# Nanobody replacements against the protease Prp

The target was the ribosomal processing cysteine protease Prp from Bacillota.

Target sequence: MISVNVTFIDQKIQQIEISGHANFDRHGKDIVCAGVSAIVYGSINAIDQVKKNQIEFKIKEGYTFIKVKKDSSNLQLLLKMMLVQLQTLEETYGQFIKINQLMEV

Starting nanobody, numbered sequentially along the chain: QVQLQESGGGLVQAGGSLRLSCAASGTLDNILSTGWYRQAPGKEREFVAAILVLDSTVYADSVKGRFTISRDNAKNTVYLQMNSLKPEDTAVYYCAVGLVDDDDDELDLYWGQGTQVTVSS

Backbone model:
């Protein structure tokens, strides 16, 4: 199962951590894993094209980490778009991907 | 510009209930999230509850199971249902919204004026 852990500070997205494997199908044919990868890479690329140096990130097999470095209203909107796309996968494939949201106080 | 109007505060006996409202008007297309905070005299403002960008609800530990946040999109209003009230819940309650604005470098919450909740023993 893929876990998407979203951390909020002051009602704003601060961090997104994605880990695990969907195990929906075998490697190379897993549409859930492919969907998550497309959303993650597409979103990071879009964020970088809008304005550089807004996030720090780390991507490796079965793991993605995104942390807000220089926040803005536009960055929050782009991160919301990323999360809405992941939520769309969760609605269809909820046995293989789960989104968790935590507010740090 | 967005305008926030809190209402529903008042005096209630311990164990009682109140329902706070945060009605939003004006330019509403830019609201990402709505939260409730409270401040007792001589204390720092503290988080109570929020509806976040994916419509998930989060609560401070001190209010879990007693308070419920909800939204009525037709009225552009967010509610805080407060049950099993305790004297420790006495505070000014503030509604705050997260906005998208035109200034890429600005990241401010917009705050209401507050509504007083007093819980007597």

All structures and binding effects described here were computed, not measured.

## Round 1: Gly35Phe and Leu107Phe

With Gly35Phe in CDR1 and Leu107Phe in CDR3, the binder ended up with far worse predicted binding. In the parent, the Gly35 backbone hydrogen-bonded to target Gln11, and Leu107 lay against target Lys12 and Ser72. The variant could not be placed reliably. Either ring might have crowded its site, and the parent was kept.

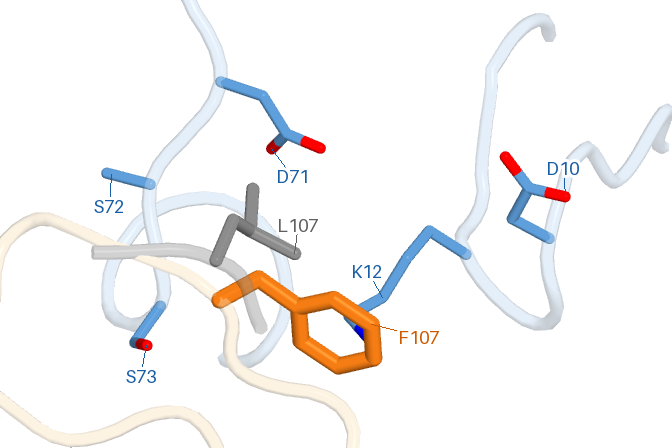
Leu107Phe overlaid on the parent's pose near target Lys12, Ser72 and Ser73, with the old side chain gray, the new one orange and target residues blue. Only one of the repeated predictions is pictured each time, with dashes for its possible hydrogen bonds; the text goes by what most predictions agree on, which may be fewer bonds.

## Round 2: Thr34Asp and Gly35Arg

Binding was modelled for Thr34Asp and Gly35Arg, which hurt it greatly and left no dependable pose. Thr34 had only grazed target Gln11, beside the hydrogen bond from Gly35. A long, charged arginine may not have fitted where glycine had been, though the aspartate could also have contributed. Both were dropped.

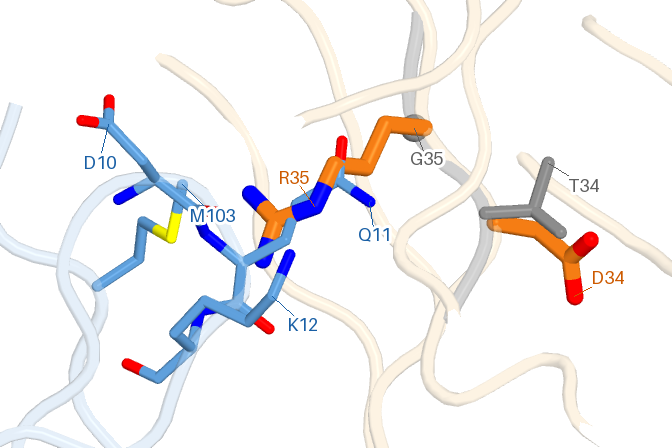
Gly35Arg and Thr34Asp overlaid on the parent's pose near target Asp10, Gln11 and Lys12.

## Round 3: Leu52Gln and Leu54Phe

Given Leu52Gln and Leu54Phe in CDR2, the binder was expected to bind far worse. Leu52 had rested on target Phe8, while Leu54 sat in a largely hydrophobic patch formed by target Leu83, Val84, Gln87, Ile99 and Gln101. The variant's placement was uncertain, and the effects of the added polarity and added bulk could not be separated. The parent stayed.

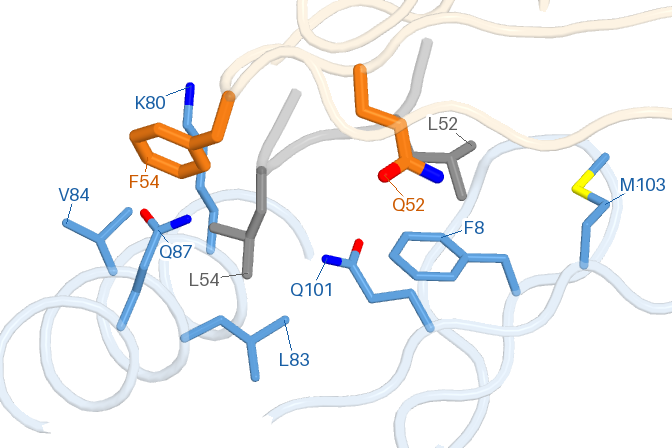
Leu54Phe and Leu52Gln overlaid on the parent's pose near target Phe8, Leu83, Val84 and Gln87.

## Round 4: Gly35Leu

As for Gly35Leu alone, predicted binding ended up far worse, with no trustworthy pose, and it was discarded. Leucine retains the backbone groups with which glycine bonded to target Gln11, so the likely problem was the side chain itself. Limited room here would also fit the results with phenylalanine and arginine.

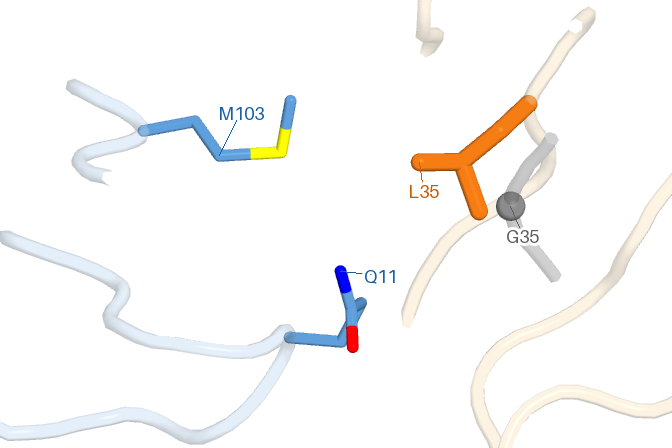
Gly35Leu with target Gln11 and Met103.

## Round 5: Gly35Val and Ser56Ile

Gly35Val and Ser56Ile together sharply reduced predicted binding and were not kept. Ser56 in CDR2 had touched target Gln101, but no reliable complex showed what isoleucine did there. Even valine may have been too large beside target Gln11, which left the effect of Ser56Ile unknown.

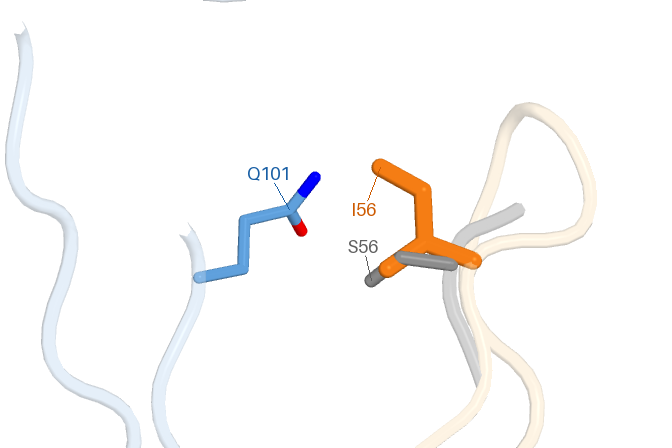
Ser56Ile overlaid on the parent's pose beside target Gln101.

## Round 6: Leu52Asp

With Leu52Asp, the binder was predicted to bind far worse and had no settled position on the target. Aspartate put a charge where leucine had covered the ring of target Phe8, probably trading hydrophobic contact for a desolvation cost. The polar glutamine in round 3 may have suffered similarly. Leu52 was retained.

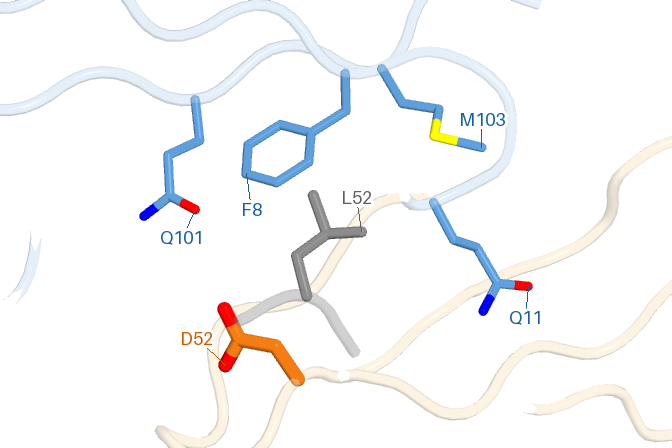
Leu52Asp overlaid on the parent's pose near target Phe8, Gln101 and Met103.

## Round 7: Asp101Gly

As for Asp101Gly in CDR3, the binder ended up with better predicted binding and became the new parent. Asp101 had made a backbone hydrogen bond to target Ser73, whereas glycine only brushed Ser73 and Asn74. However, binder Asp103 gained a backbone hydrogen bond to Ser73, and binder Val100 reached target Gln76. Glycine's flexibility may have let this acidic loop settle against the helix, outweighing the lost contacts of binder Val53 with target Ile13 and binder Val58 with target Met103.

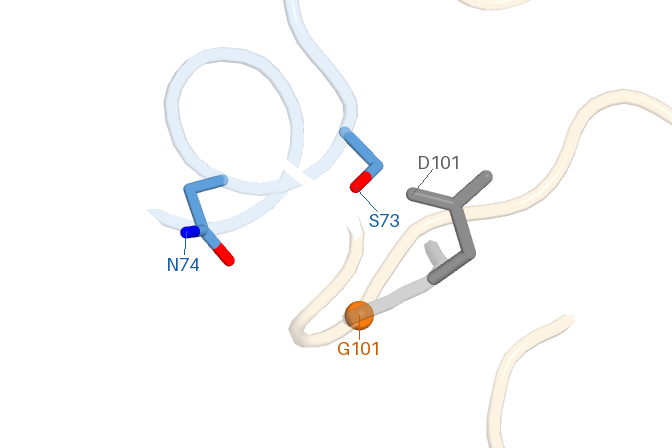
Asp101Gly near target Ser73 and Asn74, with the old binder overlaid on the new pose.

## Round 8: Ile31Leu and Leu54Phe

Binding was modelled for Ile31Leu and Leu54Phe, which helped it greatly, and both were carried forward. In CDR1, Ile31 had scarcely met target Lys80, while Leu31 made a backbone hydrogen bond to it. Phe54 kept the contacts with target Leu83, Val84 and Gln87 but gave up Ile99 and Gln101, its ring plausibly suiting the helical side of the patch.

Elsewhere in the binder, Ser33 settled against target Gln11, Val58 regained target Met103, and Val53 exchanged contact with target Lys80 for a backbone hydrogen bond to target Gln101. Neither replacement could take sole credit, but the result pointed to Leu52Gln as the likelier problem in round 3.

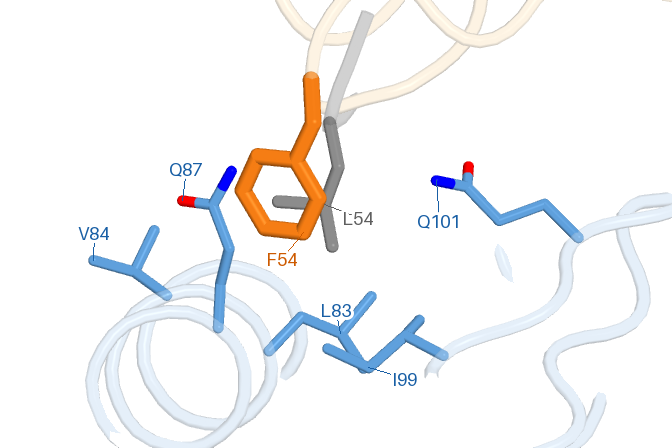
Leu54Phe among target Leu83, Val84, Gln87, Ile99 and Gln101.

## Round 9: Phe54Asn and Leu107Pro

Given Phe54Asn and Leu107Pro, the binder was expected to bind far worse, and both were dropped. Asparagine removed the ring from target Leu83 and Val84. Leu107 had made a backbone hydrogen bond to target Lys12 and nestled among Lys12, Ser72, Ser73 and Gln76. Proline, which restricts the backbone and lacks an amide hydrogen, might have disturbed this arrangement, though no reliable pose was available to check.

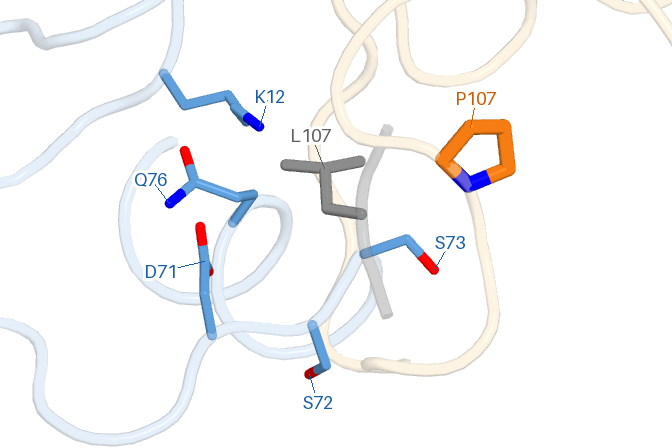
Leu107Pro overlaid on the parent's pose near target Lys12, Ser72, Ser73 and Gln76.

## Round 10: Val97His and Leu107Ser

With Val97His and Leu107Ser in CDR3, predicted binding ended up far worse and the pose was uncertain. Val97 had been only marginally in contact with target Gln11, so histidine may have disturbed the binder's own structure. Serine probably left much of leucine's space between target Lys12 and Gln76 unfilled. The parent was kept.

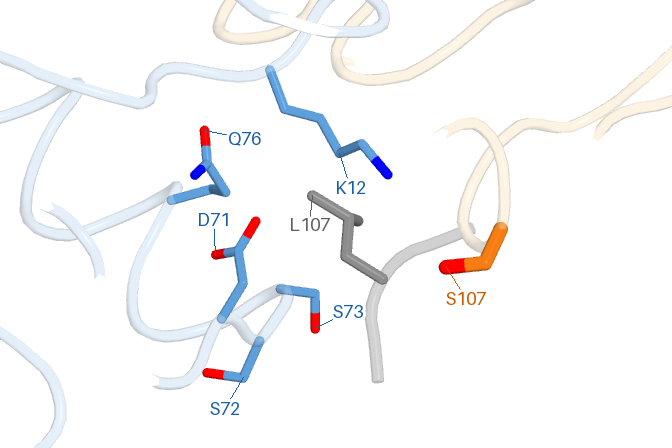
Leu107Ser overlaid on the parent's pose near target Lys12, Ser72, Ser73 and Gln76.

## Round 11: Phe54Asp and Asp104Met

Phe54Asp and Asp104Met greatly hurt predicted binding, gave no dependable complex and were discarded. Aspartate replaced the ring at target Leu83 and Val84 with a charge, a likely mismatch for nonpolar neighbours. Asp104 in CDR3 had hydrogen-bonded to target Ser73 through backbone contacts, which methionine might have preserved, so its share of the loss was unclear.

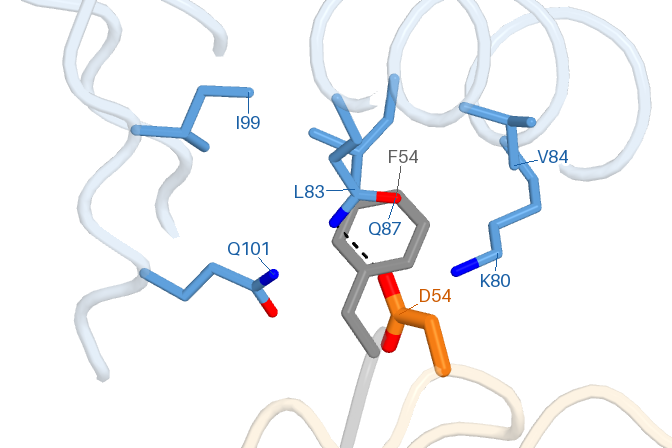
Phe54Asp with target Lys80, Leu83, Val84 and Gln87.

## Round 12: Gly98Leu

With Gly98Leu in CDR3, the binder was predicted to bind far worse and could not be positioned with confidence. Gly98 had made only slight contact with target Gln11, so lost contacts did not explain the result. The loop may have needed glycine's small size or backbone freedom, and Gly98 stayed.

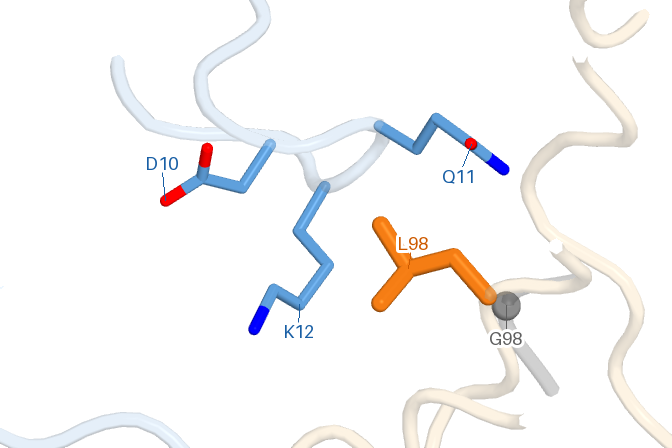
Gly98Leu overlaid on the parent's pose near target Asp10, Gln11 and Lys12.

## Round 13: Val100Trp and Leu107Lys

As for Val100Trp and Leu107Lys, the binder ended up with far worse predicted binding and no credible pose. Val100 had fitted against target Gln76 and Leu77, where tryptophan may have been too bulky. Lysine at binder position 107 could also have been repelled by target Lys12. Neither was kept.

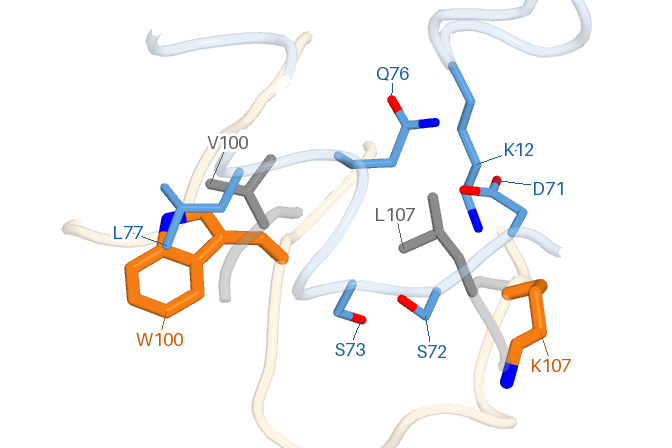
Leu107Lys and Val100Trp with target Lys12, Ser73, Gln76 and Leu77.

## Round 14: Gly98Arg

Binding was modelled for Gly98Arg, which hurt it severely, again without a reliable placement, so the parent remained. Arginine and leucine differ widely in chemistry yet fared alike here near target Gln11. That suggested a constraint on space or backbone shape more than on charge.

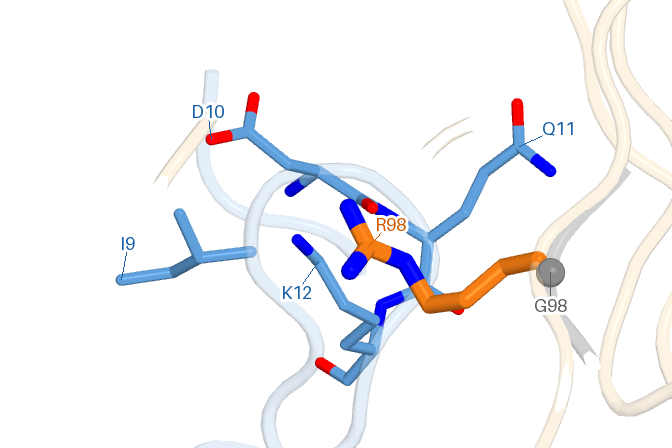
Gly98Arg overlaid on the parent's pose near target Ile9, Asp10, Gln11 and Lys12.

## Round 15: Ser56Lys and Asp103Gly

Given Ser56Lys and Asp103Gly, the binder was expected to bind better, and it became the parent. Lys56 touched target Gln101 as serine had. Asp103 had by then only skimmed target Ser73 and Asn74, whereas Gly103 formed backbone-to-backbone hydrogen bonds with both. Binder Asp104 also gained a hydrogen bond to Asn74. Glycine plausibly allowed a closer approach to the helix, although its effect was not isolated from that of Lys56.

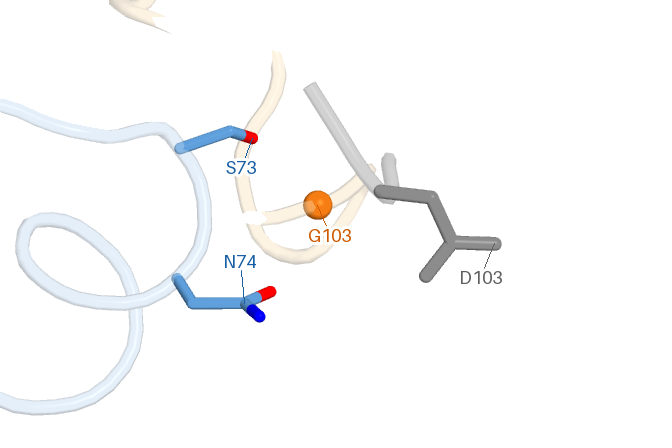
Asp103Gly with target Ser73 and Asn74.

## Round 16: Thr34Ala and Val58Asp

With Thr34Ala and Val58Asp, predicted binding ended up worse, and the parent was kept. Both positions had been in only faint contact with the target. Ala34 gained a backbone hydrogen bond to target Gln11, and Asp58 in CDR2 bonded to the backbone of target Met103. Binder Leu32 also reached target Phe8, among other gains.

However, hydrogen bonds were lost between binder Ala96 and target Gln11, binder Gly103 and target Ser73, and binder Asp104 and target Asn74. These losses, or the cost of desolvating Asp58, may have outweighed the new contacts.

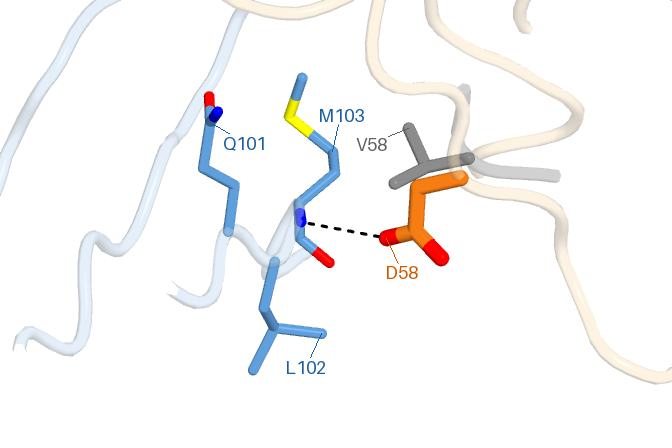
Val58Asp with target Gln101, Leu102 and Met103.

## The resulting design

The best design came from round 15 and carried Ile31Leu, Leu54Phe, Ser56Lys, Asp101Gly and Asp103Gly. Its predicted binding was far better than that of the starting nanobody, and its interface was modelled with confidence.

Final sequence: QVQLQESGGGLVQAGGSLRLSCAASGTLDNLLSTGWYRQAPGKEREFVAAILVFDKTVYADSVKGRFTISRDNAKNTVYLQMNSLKPEDTAVYYCAVGLVGDGDDELDLYWGQGTQVTVSS

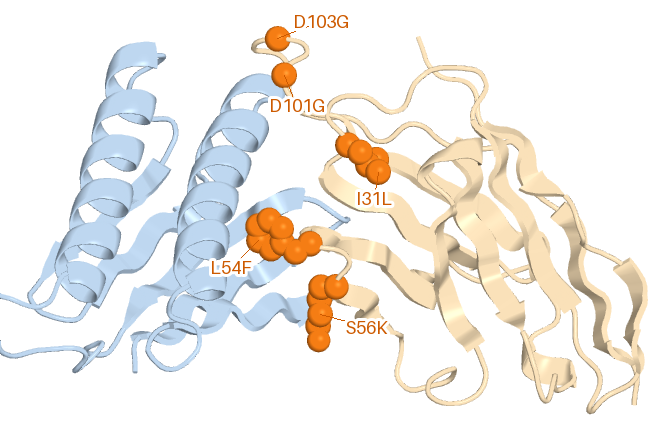
The final complex, with the target pale blue, the binder pale orange and side chains that differ from the start shown as orange spheres.

## What the predictions favored

Around target Gln11, the predictions favored close hydrogen bonding from binder Ser33, Gly35, Tyr37 and Ala96. Binder positions 35 and 98 appeared to need glycine, since every larger residue tried there came with a large predicted loss.

In CDR2, they favored hydrophobic side chains: Leu52 against target Phe8, and Phe54 against target Leu83, Val84 and Gln87. Phe54 arrived together with binder Leu31, which bonded to target Lys80. Polar or acidic residues at binder positions 52 and 54 looked best avoided, while lysine was accommodated at 56.

At target Ser73 and Asn74, they favored backbone hydrogen bonds from a CDR3 with glycine at 101 and probably at 103. Binder Val100 against target Gln76 and Leu77, and binder Leu107 against target Lys12, seemed worth preserving, although neither was ever replaced on its own.